# Substitutions in a nanobody against a Leptospira cation efflux protein domain

The target is a Leptospira protein annotated as containing a cation efflux cytoplasmic domain, and this sequence may be just one domain of it.

Target: MGFDFSDEYKEIVQNILSDRFSQVSKVYDLKARSKGERKFLEFRLEFKKDVQPLDYPKILGSLLDDLKQEFPYTEIIIYPNQG

Starting nanobody: QVQLVESGGGLVQPGGSLRLSCAASGFSLFSDENLYVGWFRQAPGQGLEAVAAIAAIGDNTYYADSVKGRFTISRDNSKNTLYLQMNSLRAEDTAVYYCAAWNKNVVVANGVFLYWGQGTLVTVSS

The predicted pose of the binder on its target:
């Protein structure tokens, strides 16, 4: 049995994105929960249409680094999409 | 066991050309529809800069604005090898060039790049 933090985590993720990642148009299908000591965060992410696949690794790498700092001990999965 | 090995770097004068190769071993680089494969570079004291990418399956290619019209990414599936043809080279192209692969549909906590080479040095100097 786990706890669902999806609404709380969505607000934090959206704040990070609006503050530092203008290349992202939206986040959706966000799920955040815990089971015992393990925490999970996953979501879908849509890039703005002028962002090309060549640029994805740098943007996602920086985003992943920021999310690891904000959500320690959390398994993070991002599903990027082009808008 | 899985390796990407870059080669073809060297010293060249401005206006010259080089062709970089990235040979993959331990897996088939161009058989996974979920992968992009590309070239990245790092000049001394600078961050990593994306140069060019190609979808592992299909013909989609992408270039940084700084190299468009001068560089061409290509592949030879039978040799499991990625190429970068660099023409009209400039001093600012001097960098270590890396090839790398990443999944277009998912990023997990271990990092963005699934595979990453050791790099090959390109020096453009008079």
């Amino acid at each position: 049995m786990g706890f669902d933090f999806s609404d709380e985590y969505k607000e934090i993720v959206q704040n990070i994105l609006s503050d530092r990642f203008s290349q992202v148009s939206k986040v959706y299908d966000l799920k955040a929960r815990s089971k015992g000591e393990r925490k999970f965060l996953e979501f879908r992410l849509e890039f703005k249409k002028d962002v090309q696949p060549l640029d994805y690794p740098k943007i996602l790498g920086s985003l992943l680094d920021d999310l690891k700092q904000e959500f320690p001990y959390t398994e993070i999965i991002i599903y990027p999409n082009q808008g | 066991q899985v390796q990407l090995v870059e080669s073809g770097g060297g010293l060249v004068q401005p206006g010259g050309s080089l062709r970089l190769s990235c040979a993959a071993s331990g897996f088939s680089l161009f058989s996974d529809e979920n992968l992009y494969v590309g070239w990245f570079r790092q000049a001394p004291g600078q961050g990593l800069e994306a140069v060019a990418a190609i979808a592992a399956i299909g013909d989609n290619t992408y270039y940084a604005d700084s190299v468009k019209g001068r560089f061409t990414i290509s592949r030879d599936n039978s040799k499991n090898t990625l190429y970068l043809q660099m023409n009209s080279l400039r001093a600012e192209d001097t960098a270590v060039y890396y090839c790398a692969a990443w999944n277009k549909n998912v990023v997990v906590a271990n990092g963005v790049f699934l595979y990453w080479g050791q790099g090959t040095l390109v020096t453009v100097s008079s």

Numbering is sequential along each chain and follows no antibody scheme. The target site has a helical part, including Pro53, Leu54, Tyr56, Pro57, Leu60, Leu64 and Lys68, beside a strand running from Thr74 to Pro80.

In the starting binder, Tyr36 of CDR1, Ala53 and Tyr62 of CDR2, and framework residues Phe40 and Ala50 cover the target's Gln52, Pro53, Leu54 and Pro57. CDR3 adds Trp102, Val112 and Phe113 around the target's Pro57, while its Val107 and Ala109 pair backbone to backbone with the target's Ile78 and Ile76.

All structures and binding outcomes here are computed predictions, with no assay behind them. Each variant is made from, and compared with, the best design so far, called the reference.

## 1. Val112Glu

Given Val112Glu, the model expects weaker binding. Val112, in CDR3, rests against the target's Pro57 and Leu60, whereas the glutamate variant cannot be placed reliably. A likely reason is the cost of stripping water from a carboxylate on a nonpolar patch. The starting design remains the reference.

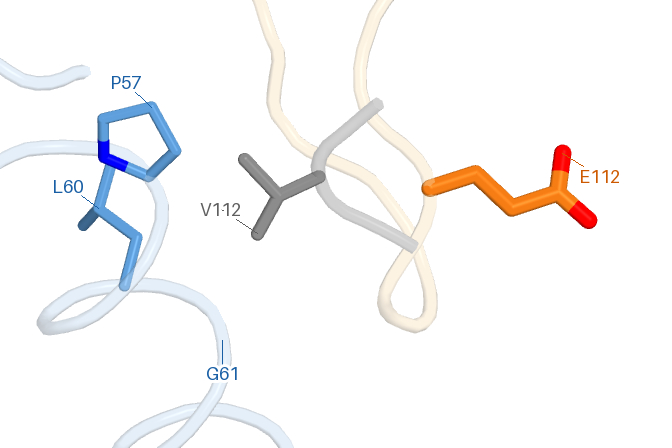
Val112Glu, with the old side chain in gray, the new one in orange, and target residues Pro57, Leu60 and Gly61 in blue. In every panel, a dashed line is a polar contact in that particular model; the text goes by what most predictions agree on, which may be fewer bonds.

## 2. Lys104Gly

With Lys104Gly, the binder is predicted to hold the target more firmly. This CDR3 lysine only grazes the target's Pro80, and glycine is similarly peripheral, brushing Tyr56 and Pro80. Nearby, however, the binder's Trp102 gains a hydrogen bond to the backbone of target Pro53. Removing the side chain, or freeing the backbone, may let the loop settle better. This variant becomes the reference.

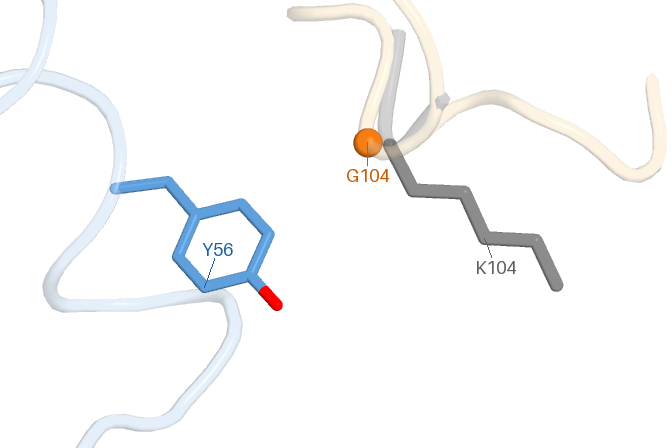
Lys104Gly beside the target's Tyr56.

## 3. Gly104Pro

Once Gly104Pro is in place, the modelled binding is far looser. Proline packs against the target's Tyr56, which glycine only brushes, so added contact is no guarantee of improvement. Proline's ring restricts the backbone and may exclude a shape that glycine reaches easily. Gly104 stays.

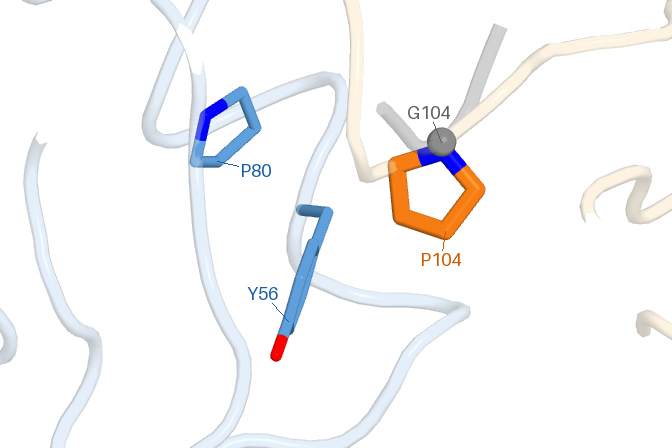
Gly104Pro with the target's Tyr56 and Pro80.

## 4. Tyr36Arg

Given Tyr36Arg, expected binding is greatly diminished. The CDR1 tyrosine lies against the target's Pro53, and with arginine no dependable complex emerges. Aromatic faces pair well with proline rings, and a flexible, charged side chain is probably a poor substitute. The reference keeps Tyr36.

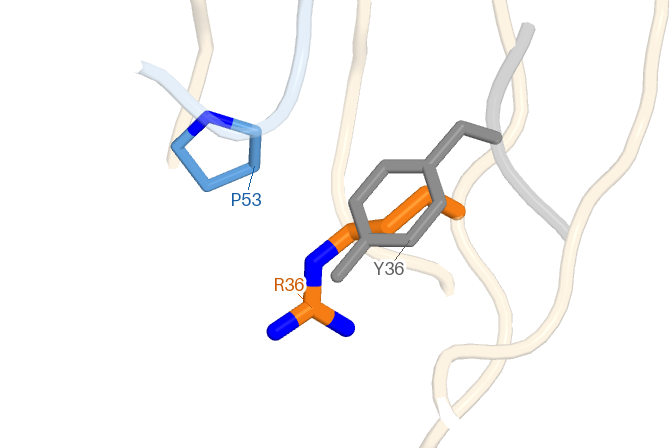
Tyr36Arg next to the target's Pro53.

## 5. Ala109Val

With Ala109Val, the predicted hold on the target is much weaker. The backbone of Ala109, in CDR3, hydrogen-bonds to the target's Lys68 and to the backbone of its Ile76. The valine variant has no well-defined binding geometry. Its branch at the beta carbon may crowd a spot where the chains must approach closely, and the substitution is dropped.

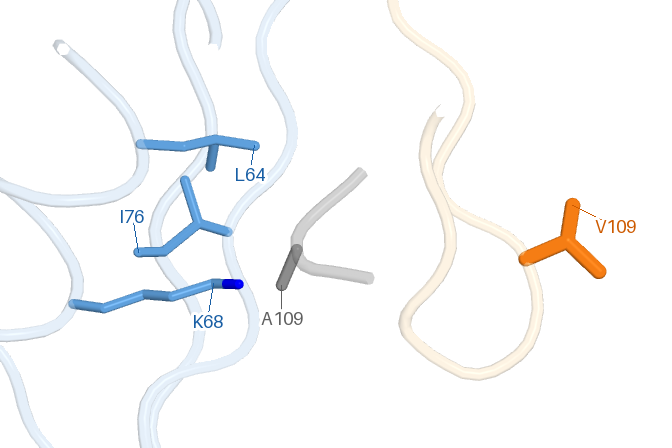
Ala109Val laid onto the earlier design's pose, with target residues Leu64, Lys68 and Ile76.

## 6. Tyr36Lys

Once Tyr36Lys is introduced, the binder is predicted to bind far more loosely. As with arginine, the tyrosine's packing on target Pro53 gives way to an uncertain placement. Both substitutions remove a ring and add a positive charge, so these two possible causes cannot be separated. Tyr36 is retained.

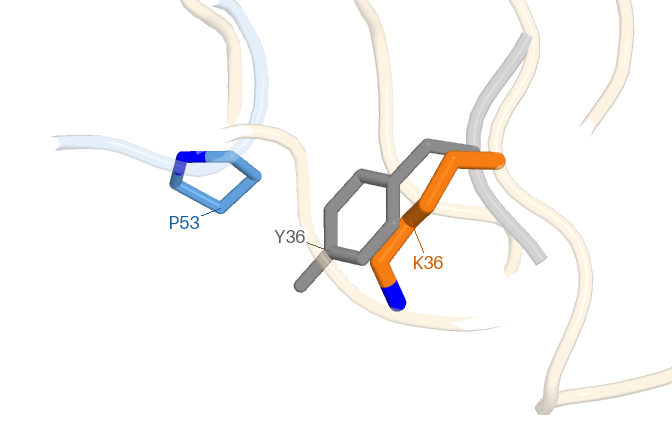
Tyr36Lys superimposed on the earlier design's pose, beside the target's Pro53.

## 7. Asn105Met

Given Asn105Met, the model expects reduced binding. Either side chain at this CDR3 position only skims the target's Ile78, Tyr79 and Pro80. The binder's Val108 even gains packing against target Ile77, so the contacts do not explain the decline. Asn105 stays.

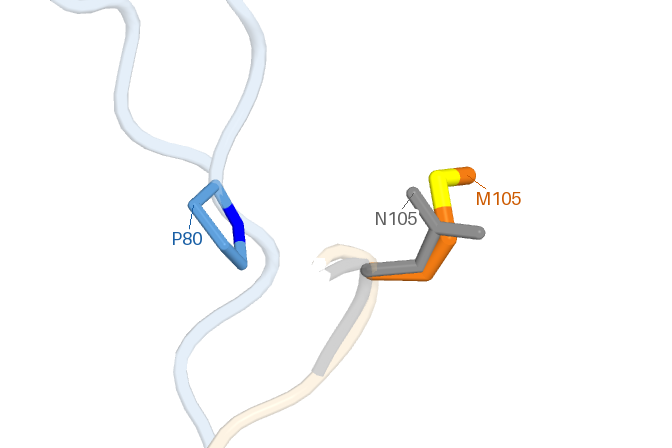
Asn105Met near the target's Pro80.

## 8. Val112Pro

With Val112Pro, the binder is predicted to hold the target about as firmly as before. Proline keeps the contact with target Pro57 and trades Leu60 for Gly61. Taken with the glutamate result, this suggests that a compact, nonpolar residue suits the position, with some latitude in shape. With no clear gain, the reference keeps valine.

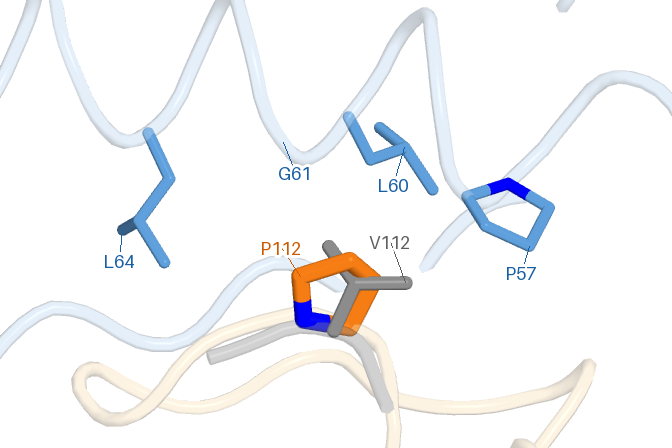
Val112Pro among the target's Pro57, Leu60, Gly61 and Leu64.

## 9. Ala109Ser

Once Ala109Ser is made, the computed binding is tighter. Serine preserves alanine's backbone hydrogen bonds to the target's Lys68 and Ile76. It also packs against Ile76 and hydrogen-bonds to that residue's backbone through its side chain. A strand edge exposes polar backbone groups, and a small hydroxyl can plausibly satisfy one without the crowding suspected for valine. The new reference carries Gly104 and Ser109.

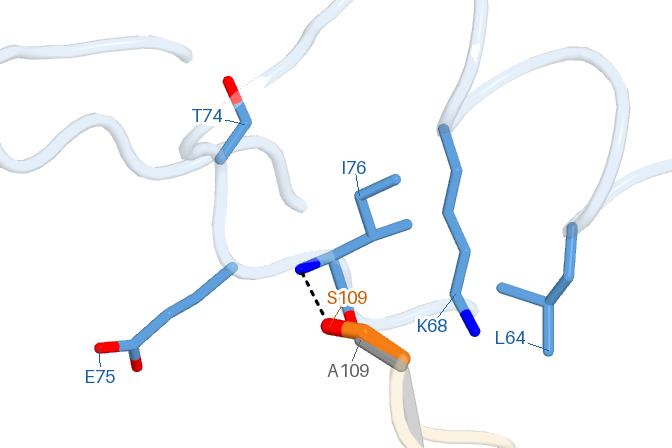
Ala109Ser with target residues Leu64, Lys68, Thr74, Glu75 and Ile76.

## 10. Trp102Tyr

Given Trp102Tyr, expected binding is essentially unaltered. Like the CDR3 tryptophan, tyrosine packs against the target's Pro57 and hydrogen-bonds to the backbone of Pro53. Both side chains combine an aromatic face with a hydrogen-bond donor, which probably explains the tolerance. Packing is lost between binder Ala53 and target Leu54, and between binder Ser109 and target Ile76, at little apparent net cost. Trp102 remains in the reference.

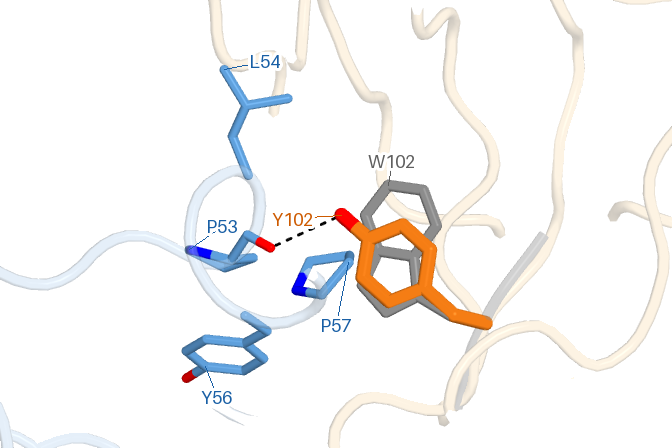
Trp102Tyr with the target's Pro53, Leu54, Tyr56 and Pro57.

## 11. Gly104Asn

With Gly104Asn, the modelled grip on the target is far weaker. Asparagine turns glycine's light touch on target Tyr56 into packing, while the binder's Trp102 loses its hydrogen bond to target Pro53. That is the bond that appears with Lys104Gly, so a side chain here may nudge the loop out of position. Glycine is kept.

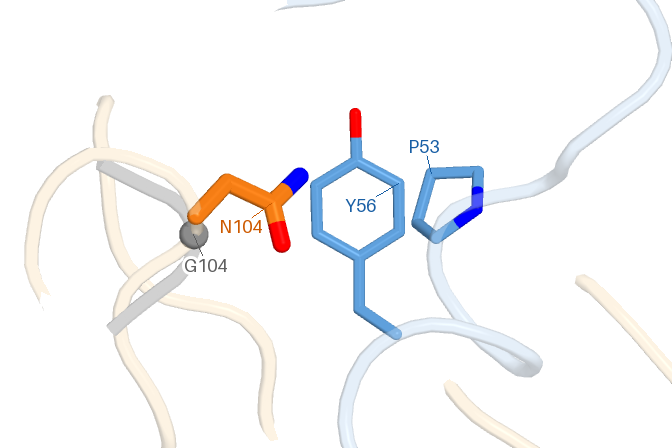
Gly104Asn beside the target's Pro53 and Tyr56.

## 12. Trp102Ile

Once Trp102Ile is in place, predicted binding is much looser. Tryptophan engages both Pro53 and Pro57 of the target, but the isoleucine variant finds no trustworthy placement. Isoleucine has neither a flat ring nor a side-chain donor, suggesting that hydrophobicity alone is insufficient. The reference is unchanged.

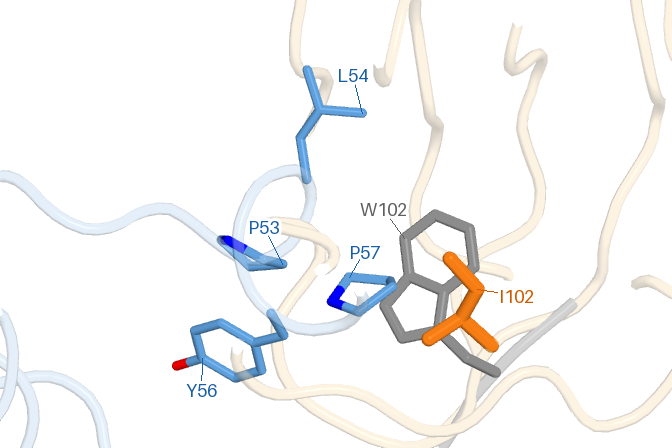
Trp102Ile laid onto the earlier design's pose, with target residues Pro53, Leu54, Tyr56 and Pro57.

## 13. Trp102Met

Given Trp102Met, the model expects sharply diminished binding. Methionine is longer and more adaptable than isoleucine, yet the arrangement of the complex is again uncertain. Its side chain cannot donate tryptophan's hydrogen bond to target Pro53 and presumably covers Pro57 less well. Trp102 stays.

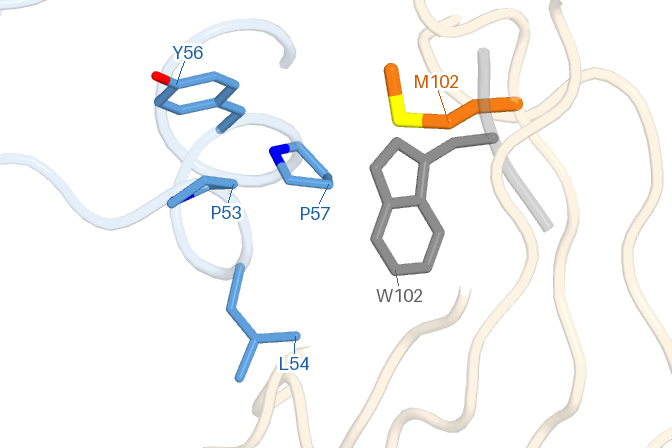
Trp102Met alongside the target's Pro53, Leu54, Tyr56 and Pro57.

## 14. Ser109Lys

With Ser109Lys, the binder is predicted to hold the target far less firmly. Serine is hydrogen-bonded to the target's Ile76 and Lys68, whereas no contacts can be assigned with confidence for lysine. The long side chain may not fit, and its charge could be repelled by target Lys68. Limited room would also account for the valine result. Ser109 is retained.

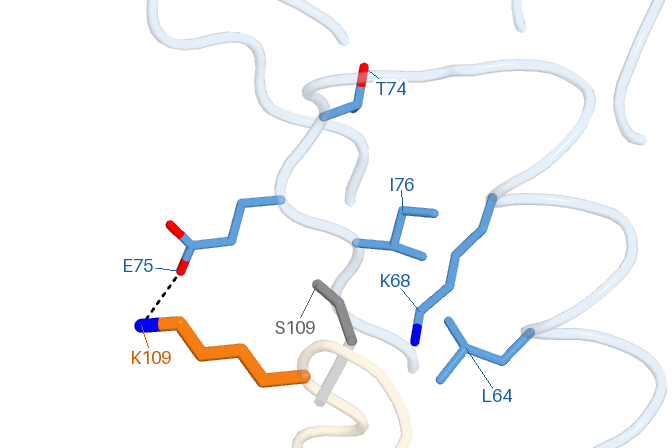
Ser109Lys with the target's Leu64, Lys68, Thr74, Glu75 and Ile76.

## 15. Val106Phe

Once Val106Phe is introduced, the computed binding is looser. Both residues at this CDR3 position lean on the target's Tyr79, and the larger ring picks up no new partner. The contacts leave the loss unexplained, although valine's preference for an extended backbone may help beside the paired strand. Valine stays.

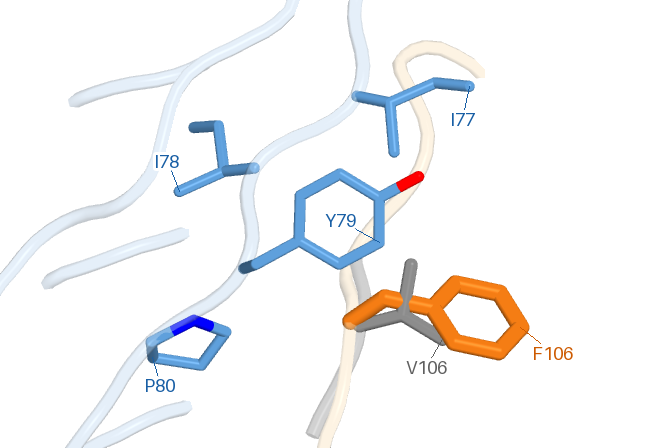
Val106Phe by target residues Ile77, Ile78, Tyr79 and Pro80.

## 16. Gly104Pro in the Ser109 background

Given Gly104Pro, now alongside Ser109, expected binding is again greatly reduced. Proline once more presses against the target's Tyr56. This time binder Trp102 also loses its hydrogen bond to target Pro53, and binder Ser109 its packing on target Ile76, hinting at a disturbance along CDR3. The earlier proline variant suffers without those losses, so they are unlikely to be the whole cause. The reference stands.

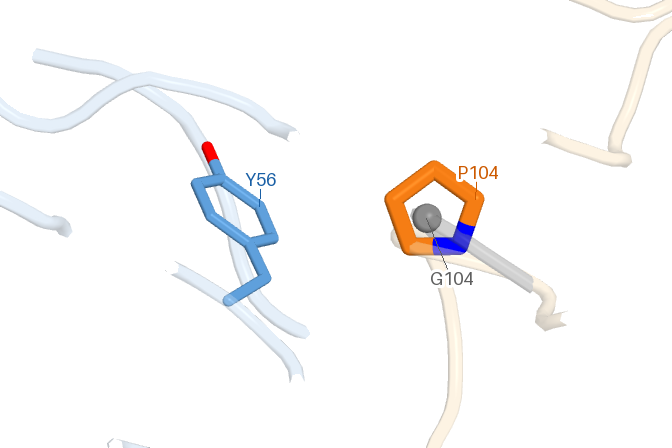
Gly104Pro next to the target's Tyr56.

## 17. Val108Arg

With Val108Arg, the predicted hold on the target is firmer. Like valine, arginine at this CDR3 position makes only glancing contact with the target's Leu64, Ile76 and Ile77, and binder Ser109 actually loses its packing on Ile76. The contacts do not account for the gain. Arginine may suit a partly exposed position, or be drawn at a distance to acidic target residues such as Glu75, but both ideas are conjecture. This variant becomes the reference.

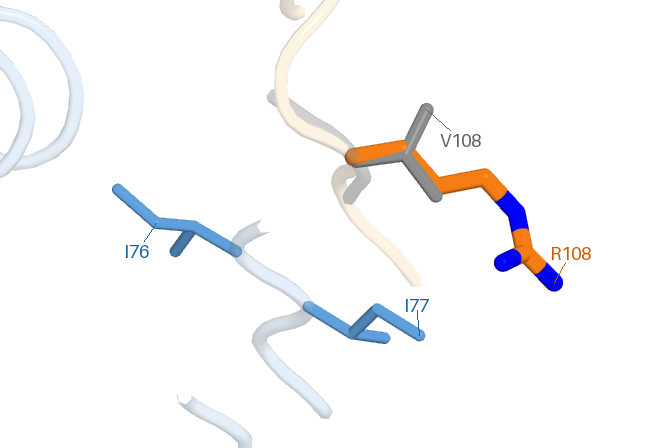
Val108Arg beside the target's Ile76 and Ile77.

## 18. Gly104Asp

Once Gly104Asp is made, the binder is expected to bind more loosely. Aspartate packs against the target's Tyr56 where glycine hardly reaches it, as proline and asparagine do, though the penalty is milder. Since chemically different residues all trail glycine, its small size or backbone freedom is probably what matters. Gly104 stays.

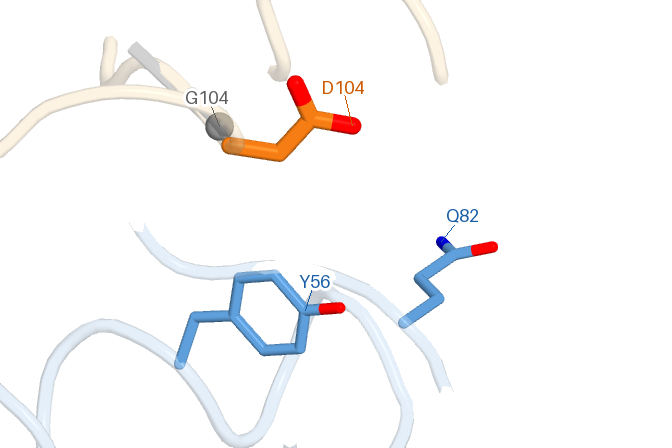
Gly104Asp with the target's Tyr56 and Gln82.

## 19. Trp102Ala

Given Trp102Ala, the model expects far weaker binding and settles on no reliable complex. A methyl group cannot supply tryptophan's hydrogen bond to target Pro53 and offers little surface to Pro57. Together with isoleucine, methionine and tyrosine, this points to a need for an aromatic donor, without separating the ring's contribution from the bond's. The substitution is dropped.

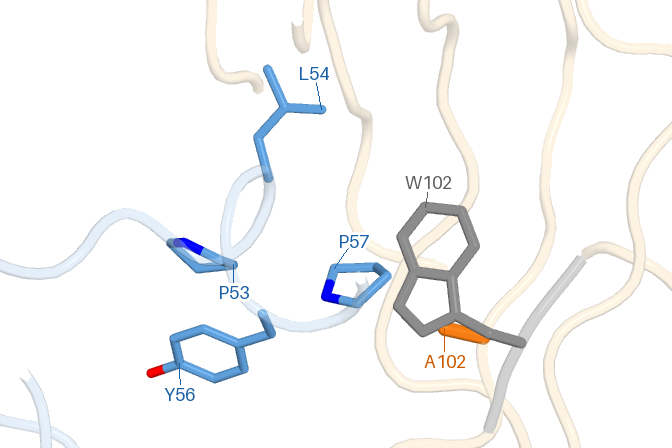
Trp102Ala with the target's Pro53, Leu54, Tyr56 and Pro57.

## The resulting design

The best design is variant 17, which carries Lys104Gly, Val108Arg and Ala109Ser. It is predicted to bind far better than the starting nanobody, and its interface is modelled with confidence.

Final sequence: QVQLVESGGGLVQPGGSLRLSCAASGFSLFSDENLYVGWFRQAPGQGLEAVAAIAAIGDNTYYADSVKGRFTISRDNSKNTLYLQMNSLRAEDTAVYYCAAWNGNVVRSNGVFLYWGQGTLVTVSS

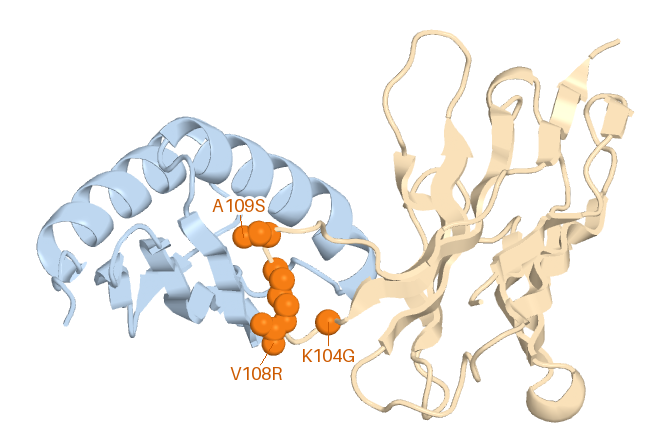
The whole final complex, with the target in pale blue, the binder in pale orange, and side chains that differ from the start as orange spheres.

## What this target wants from a binder

On the helical part of the site, the predictions favor aromatic rings against the target's prolines: tyrosine at binder position 36 for Pro53, and tryptophan or tyrosine at 102 to cover Pro57 and hydrogen-bond to the Pro53 backbone. Binder position 112 suits a compact nonpolar residue, either valine or proline. The binder's Phe40, Ala50, Ala53, Tyr62 and Phe113 complete this surface, though no variant tests them.

Along the target's strand, the modelled interface relies on backbone pairing through binder residues 107 and 109. The predictions favor a small residue at 109, preferably serine, together with glycine at 104, asparagine over methionine at 105, and valine over phenylalanine at 106. Arginine is favored over valine at 108, for reasons that remain unclear.

The predictions argue against arginine or lysine at binder position 36, nonaromatic residues at 102, branched or long side chains at 109, and glutamate at 112. They also discourage filling the space at 104: every replacement for glycine that packs against the target's Tyr56 lowers predicted binding.